Substitutions in a minibinder against an Enterovirga phasin

The target is a phasin protein from Enterovirga.

Target sequence: MVNLDSFTKLSREGADAALKSFTALSTGAQAVTSESVDYVKRSFEAGQKASEQLLGAKTLDVAMQIQGDYLRSSYEGLVAQTAKMGQLAVSVAKDAAAPLETLMAKPTVS

Starting minibinder sequence: SIVTEILKEYLEYFEEQGDPGAETAAEIVEVALEILEEADSPLSQAIAADLGMPAVNHYPFYLVVKRILNGDDDDDEEEKKNNN

This is the structural model for those sequences.
């Protein structure tokens, strides 16, 4: 009777799939965090630069142009970052699910 | 989180200023901090930063517009005298 061998193989394959899924989640969480930190740094630097330009503005037209350009760039950056984070989250979910889907699709009968 | 620390520093700064522009910026930063407190995840941190950083820039814009349009504060009084 080789049911023990089949159980041992399934258990090892399940452990391997769980490890790969956890690694993908861990790697994905690190990527999301790193991208968020990078975005915050870029956003802060852009805001600081715009603030320095604003404080030097001598007319309302110049101040409005500087602020309008900053807000437009910030909005475009927000849209791009939201799309990037959304695609990153989907990619992480796919990577984490793939090992489990492979396990779930495998025959378990000996 | 790093976003929380940054926004808290700005909130303290704005609360010390006391003018209407700083009060507006502080209120928006407080909303961003509430988002972070309720959902402390990397995605919610990025969203809060996207709300908070433009609000931080609102204060310099307020100061410049106020300076250009009227300067009713005591600090600007002297320059108006020299126009005549």
């Amino acid at each position: 009777m080789v049911n023990l061998d089949s159980f041992t193989k399934l258990s090892r394959e399940g452990a391997d799939a769980a490890l790969k899924s956890f690694t993908a989640l861990s790697t994905g969480a690190q990527a999301v965090t790193s991208e968020s930190v990078d975005y915050v740094k870029r956003s802060f630097e852009a805001g600081q630069k715009a603030s320095e330009q604003l404080l030097g503005a001598k007319t309302l037209d110049v101040a409005m142009q500087i602020q309008g350009d900053y807000l437009r760039s910030s909005y475009e950056g927000l849209v791009a970052q939201t799309a990037k984070m959304g695609q990153l989250a989907v990619s992480v979910a796919k990577d984490a699910a793939a090992p489990l889907e492979t396990l779930m699709a495998k025959p378990t009968v000996s | 989180s790093i976003v929380t620390e940054i926004l808290k520093e700005y909130l303290e700064y704005f609360e010390e200023q006391g003018d209407p522009g700083a009060e507006t910026a502080a209120e928006i930063v407080e909303v961003a901090l509430e988002i972070l407190e309720e959902a402390d995840s990397p995605l919610s941190q990025a969203i809060a930063a996207d709300l908070g950083m433009p609000a931080v820039n609102h204060y310099p814009f307020y100061l410049v517009v106020k300076r250009i349009l009227n300067g009713d504060d005591d600090d600007d009084e002297e320059e108006k005298k020299n126009n005549n």

All structures and binding outcomes here are computed predictions, not measurements.

The first mutant, P54I, is predicted to bind far better than the starting design. With Pro54 in its third helix, the binder has no reliable placement on the target. With Ile54 it settles into position, and the new side chain rests against target Leu71. Proline lacks the backbone NH needed for helical hydrogen bonding, so isoleucine may both repair the helix and supply a hydrophobic partner for the leucine. This mutant becomes the working design.

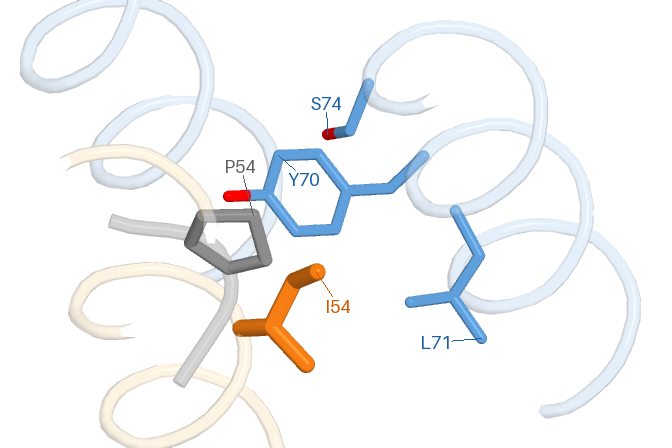
P54I beside target Tyr70, Leu71 and Ser74, with the old side chain in gray, the new one in orange and target residues in blue. Only one of the repeated predictions is pictured each time, with dashes for its possible hydrogen bonds; the description keeps to bonds found in a majority of the models.

F61K, made on that working design, has a strongly negative predicted effect. Binder Phe61, also in the third helix, sits among target Leu54, Ala63, Met64 and Gln67, whereas the lysine version has no dependable binding geometry. The likely problem is the cost of putting a charge into a mostly nonpolar patch. Phe61 stays.

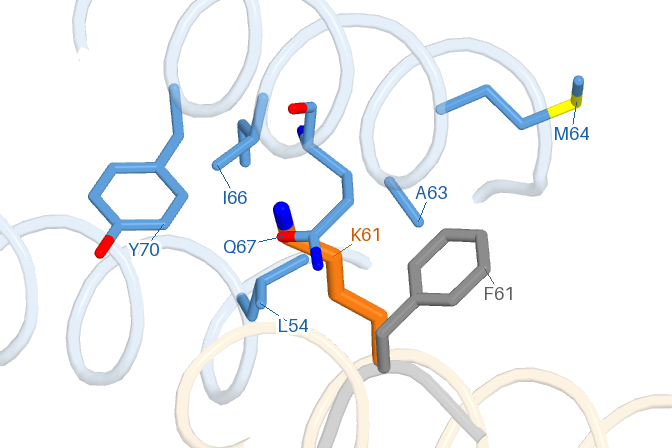
F61K laid onto the earlier design's pose, near target Leu54, Ala63, Met64 and Gln67.

Y10F outperforms the working design in silico. Neither tyrosine nor phenylalanine keeps a consistent contact with the target from this site in the first helix, but elsewhere binder Pro60 now reaches target Leu55. Removing the hydroxyl may change how the binder's helices fit together, though the contacts do not establish the cause. Y10F is carried forward with P54I.

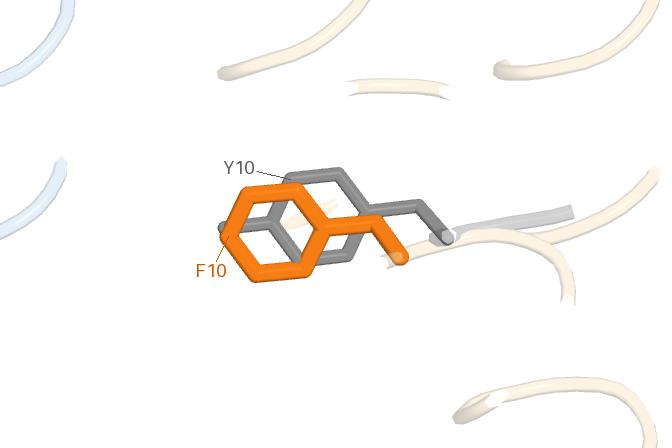
Y10F, with no target residue close enough to be drawn.

I6V leaves predicted binding about where it was. Binder Ile6, in the first helix, lies against target Phe44, and valine does the same. The smaller branched side chain seems sufficient to cover the ring, but it brings no advantage, so Ile6 remains.

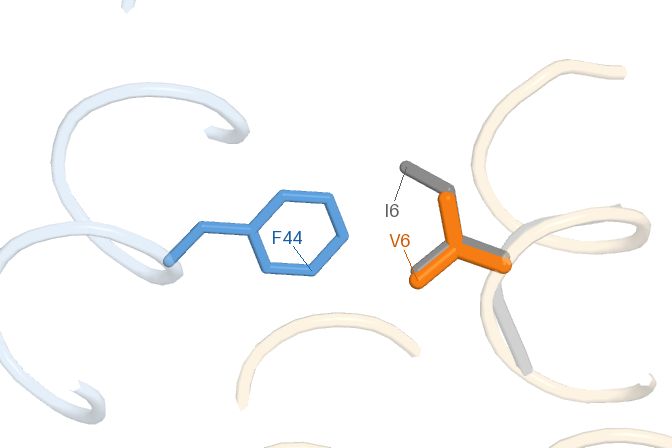
I6V next to target Phe44.

M53R is heavily disfavored by the calculation. Binder Met53, in the third helix, lies over target Phe44 and Gly47, where glycine's lack of a side chain leaves room for a flexible nonpolar group. Arginine instead contacts target Tyr39, Ser43, Tyr70 and Ser74, hydrogen bonding to Ser43 and the backbone of Ser74.

Its neighbors rearrange too. Binder Asp50 loses its packing against target Tyr39 and its hydrogen bond to target Ser43, and replaces binder Ile47 against target Leu78. Binder Phe10 and Ala49 pick up target Phe44 and Tyr39, respectively. Arginine probably abandons a good hydrophobic fit while competing with Asp50, and the new contacts do not compensate. Met53 is retained.

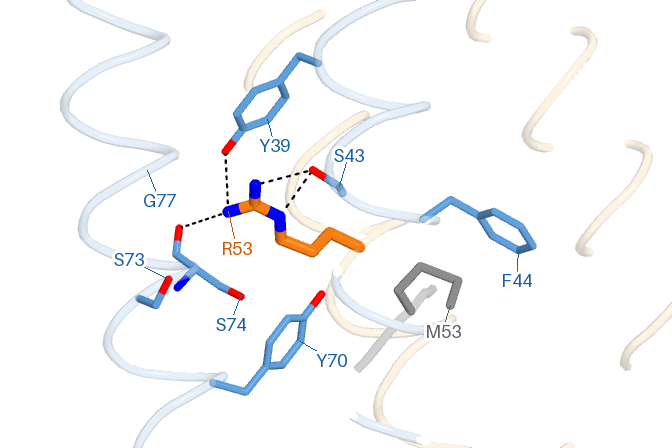
M53R among target Tyr39, Ser43, Phe44, Tyr70 and Ser74.

With I68V, the prediction is essentially unchanged. Binder Ile68, late in the third helix, leans on target loop residues Lys58 and Thr59 and the adjoining Leu60, while valine only grazes Lys58 and Leu60. Close packing at this edge apparently contributes little. The working design keeps Ile68.

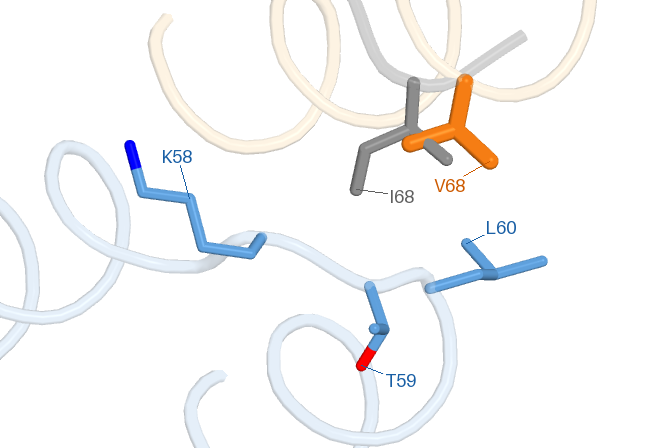
I68V alongside target Lys58, Thr59 and Leu60.

P42R is predicted to diminish binding. Binder Pro42, at the beginning of the third helix, touches target Val32. Arginine keeps that contact, extends to target Thr33 and Ser36, and hydrogen bonds to Thr33, so the contacts alone do not explain the decline. Its charge, or the cost of ordering such a flexible side chain, may be responsible. The substitution is dropped.

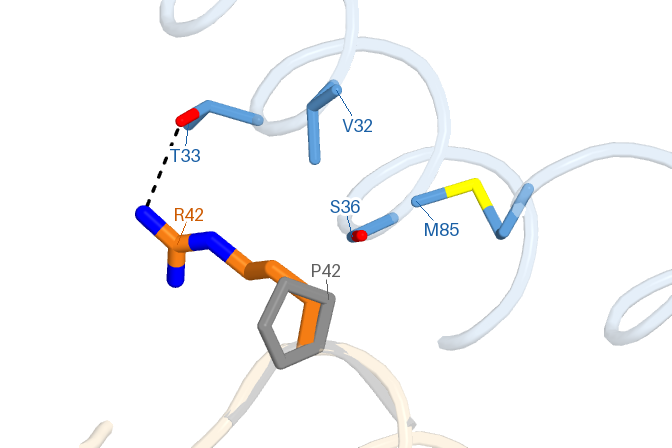
P42R near target Val32, Thr33, Ser36 and Met85.

P60A is predicted to boost binding. Binder Pro60, within the third helix, contacts target Ser51 and Leu55, and alanine adds target Leu54. Binder Ala49 also gains target Phe44, binder Val64 gains target Leu54, and binder Arg67 forms a hydrogen bond to the backbone of target Leu55. Gains spread over several turns suggest that replacing proline with helix-friendly alanine lets the whole helix lie closer to the target. P60A joins P54I and Y10F in the working design.

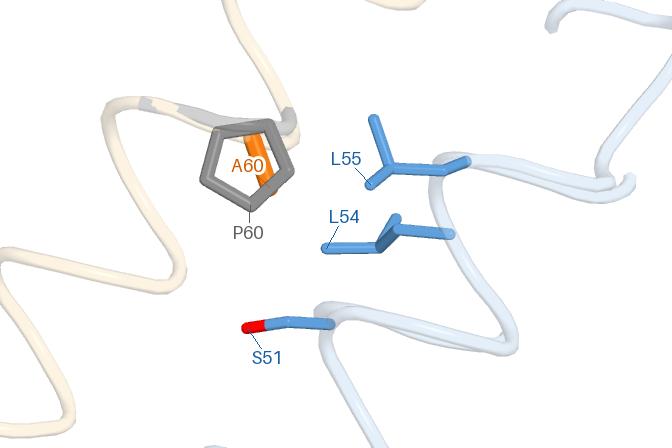
P60A facing target Ser51, Leu54 and Leu55.

D50Q comes out level with the updated working design in silico. Binder Asp50, in the third helix, rests against target Tyr39 and hydrogen bonds to it and to Ser43. The longer glutamine keeps those bonds, adds others to target Tyr70 and Ser74, and shifts its packing to Ser74. Binder Leu43 gains target Met85 and binder Ile54 gains target Ser74, while binder Ala60 loses target Leu54. Interface hydrogen bonds replace bonds to water, which may be why the extra ones bring no net gain. Asp50 stays.

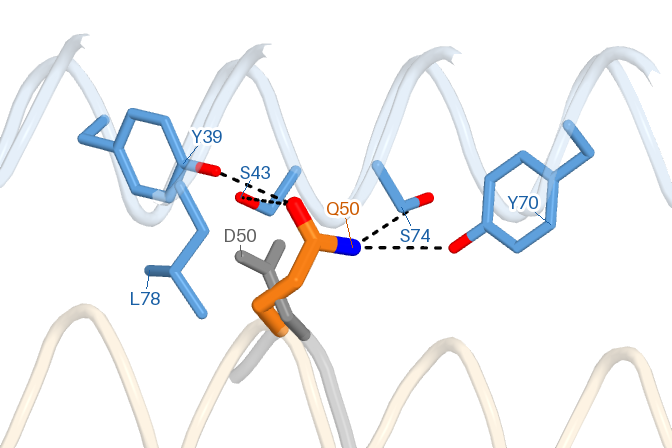
D50Q with target Tyr39, Ser43, Tyr70, Ser74 and Leu78.

For T24I, the predicted effect is neutral. This position is in the binder's second helix, and neither residue has a lasting contact with the target, so the added hydrophobic surface has no evident partner there. It is not adopted.

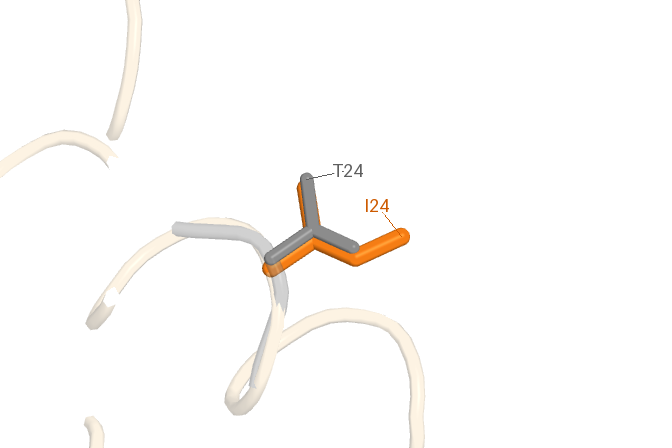
T24I, with no target residue within drawing range.

F61W is neither favored nor disfavored by the calculation. Tryptophan meets the same target residues as binder Phe61, namely Leu54, Ala63, Met64 and Gln67, although binder Ala60 loses touch with target Leu54. The patch seems to accept a larger ring without rewarding it, and phenylalanine is kept.

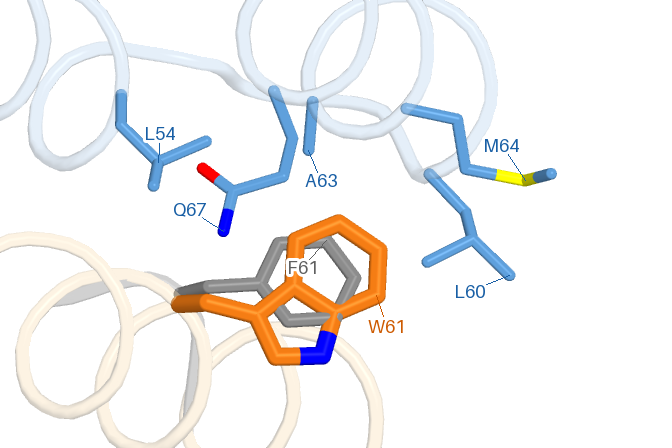
F61W among target Leu54, Leu60, Ala63, Met64 and Gln67.

V56I makes no appreciable difference to predicted binding. Binder Val56, in the third helix, only brushes target Ser51, and isoleucine does no more. The position appears too peripheral for an extra carbon to matter, so valine remains.

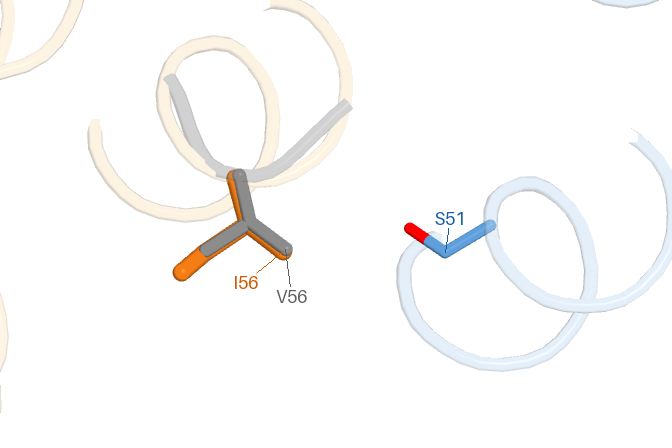
V56I near target Ser51.

F61L is predicted to bind about as well as the working design. Leucine preserves binder Phe61's contacts with target Leu54, Ala63 and Gln67 but falls short of Met64. Taken with the tryptophan and lysine mutants, this suggests that nonpolar character matters more here than aromaticity or exact size. Phe61 again stays.

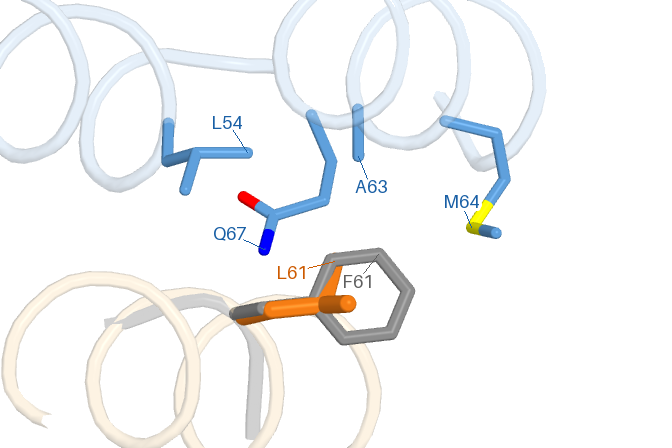
F61L beside target Leu54, Ala63, Met64 and Gln67.

I68E performs on a par with the working design in silico. Binder Ile68 at this stage contacts target Lys58 and Thr59. Glutamate touches target Leu60 instead, and binder Leu63 gains target Leu55. No salt bridge to target Lys58 appears. The charge is probably tolerated because this edge is open to water, and the substitution is left out.

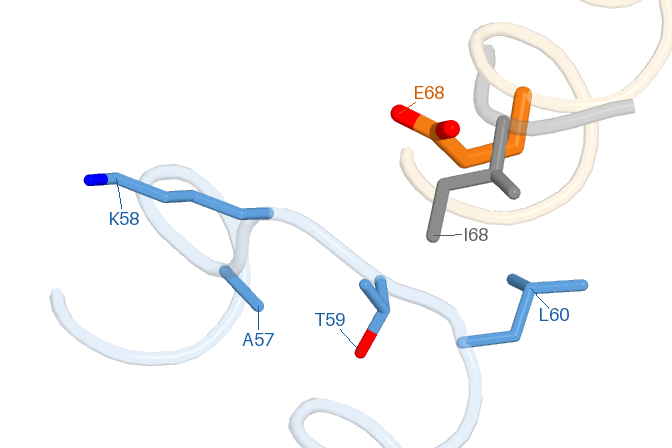
I68E by target Ala57, Lys58, Thr59 and Leu60.

E9G has a negligible predicted effect. Binder Glu9, in the first helix, has no persistent partner on the target, and neither does glycine. Glycine tends to loosen helices, but any such cost does not show in this comparison. Glu9 is retained.

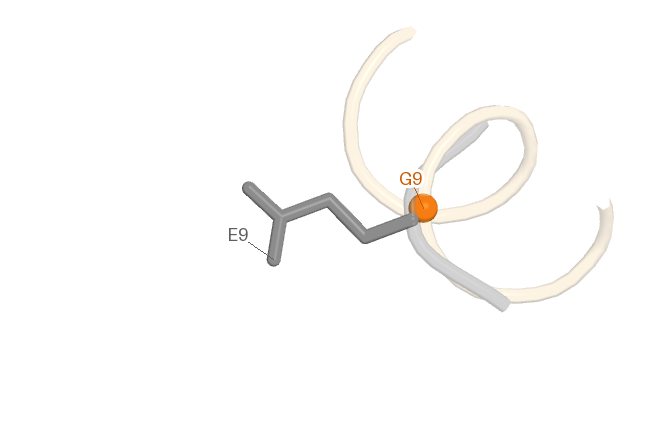
E9G, with no target residue near enough to appear.

R67K also leaves predicted binding much the same. From the third helix, binder Arg67 hydrogen bonds to the backbone of target Leu55 and Ala57, while lysine holds no regular contact. Arginine's guanidinium group suits the carbonyls exposed where a helix ends, yet these bonds appear dispensable, perhaps because water serves almost as well. Arg67 remains.

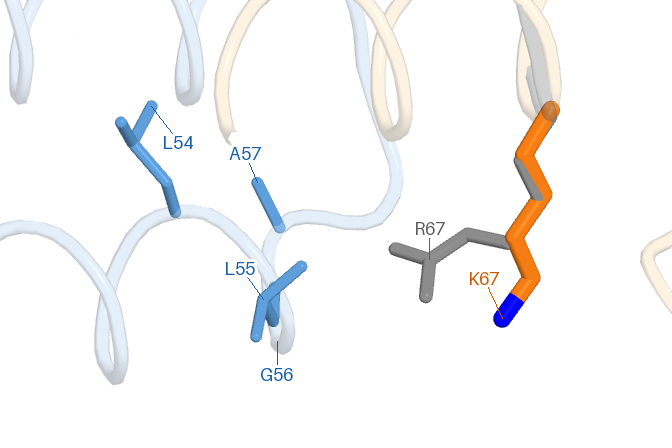
R67K near target Leu54, Leu55, Gly56 and Ala57.

The calculation is indifferent to D72E. At this far end of the binder's third helix, neither acidic side chain engages the target consistently. The charge is conserved and the extra length finds no partner, so the working design keeps Asp72.

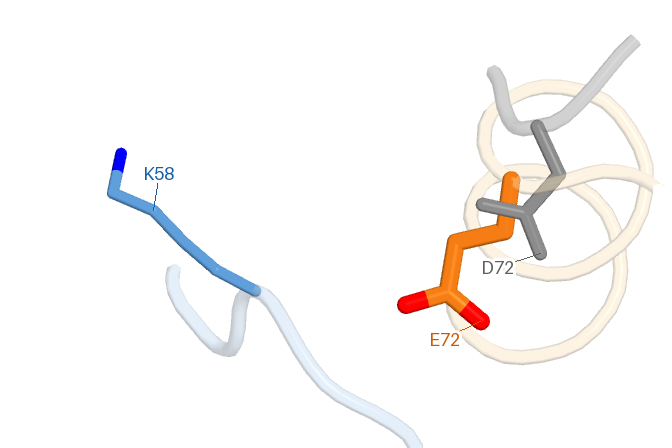
D72E with target Lys58.

P42Y roughly matches the working design in silico. Binder Pro42 touches target Val32 and, in the current model, makes a backbone hydrogen bond to target Ser36. Tyrosine lacks that bond but spreads over target Val32, Thr33, Ser36 and Met85 and hydrogen bonds to Thr33, while binder Ala60 loses target Leu54. These gains and losses may cancel. Since tyrosine is tolerated, bulk or loss of proline alone is unlikely to explain the arginine result, though that mutant was made before P60A. Pro42 is kept.

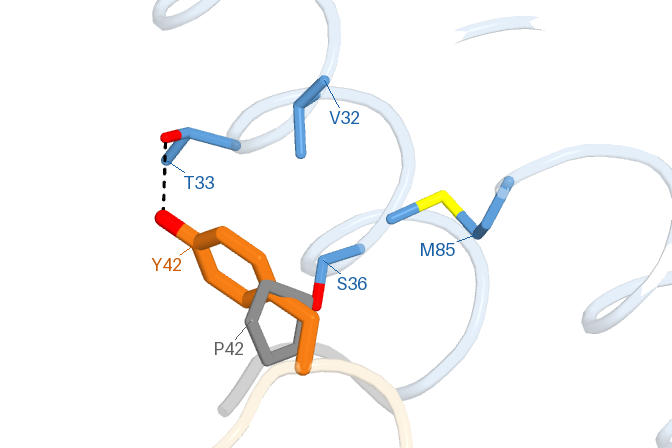
P42Y alongside target Val32, Thr33, Ser36 and Met85.

V64A produces no clear shift in predicted binding. Binder Val64, in the third helix, sits against target Leu54 and Leu55, whereas alanine only skims Leu54. Binder Arg67 gains a hydrogen bond to the backbone of target Leu54, which might offset the lost packing. The substitution is not carried forward.

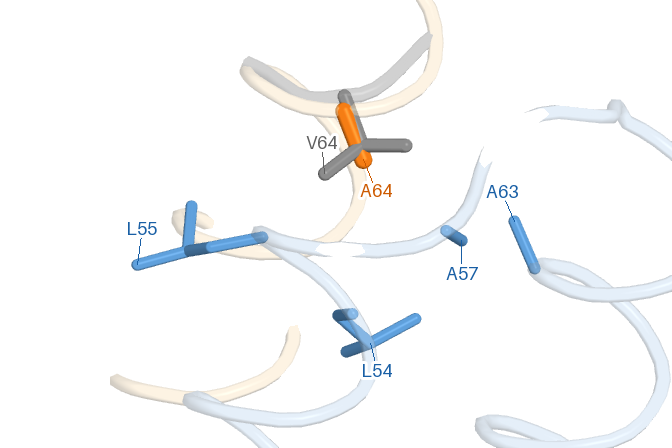
V64A facing target Leu54, Leu55, Ala57 and Ala63.

The best design overall is Y10F+P54I+P60A, which has a confidently modelled interface and is predicted to bind far better than the start.

Final sequence: SIVTEILKEFLEYFEEQGDPGAETAAEIVEVALEILEEADSPLSQAIAADLGMIAVNHYAFYLVVKRILNGDDDDDEEEKKNNN

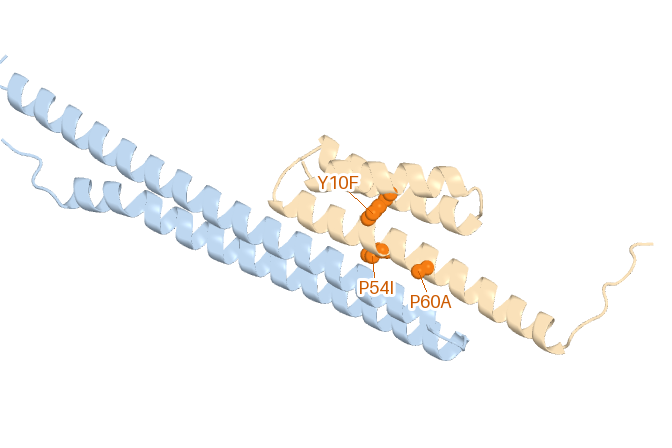
The whole final complex, with the target in pale blue, the binder in pale orange and the side chains changed by Y10F+P54I+P60A as orange spheres.

Against this target, the predictions favor a long binder helix with a mostly nonpolar face and no proline at positions 54 or 60. Binder Ile54 supplies a hydrophobic partner for target Leu71, and the small Ala60 fits against target Ser51, Leu54 and Leu55. Binder Met53 suits the surface at target Phe44 and Gly47. Position 61 calls for a sizable hydrophobic side chain at the patch around target Leu54 and Ala63, with phenylalanine, tryptophan and leucine about equal. In the binder's first helix, Val3 and Ile6 cover target Val40 and Phe44, and phenylalanine is preferred to tyrosine at position 10, probably for an indirect reason.

Polar contacts complete the modelled interface. Binder position 50 hydrogen bonds to target Tyr39 and Ser43 as either aspartate or glutamine. Binder Asn57 bonds to target Ser51 and the backbone of Gly47, though no mutant tests its importance. Binder positions 9, 24, 56, 64, 67, 68 and 72 tolerate the substitutions tried without benefiting from them.

The predictions disfavor lysine at binder position 61 and arginine at 53 most strongly, and arginine at 42 to a lesser degree. They give no consistent reward for simply adding hydrogen bonds or bulk, and instead favor a regular helix with nonpolar side chains facing the target's nonpolar patches.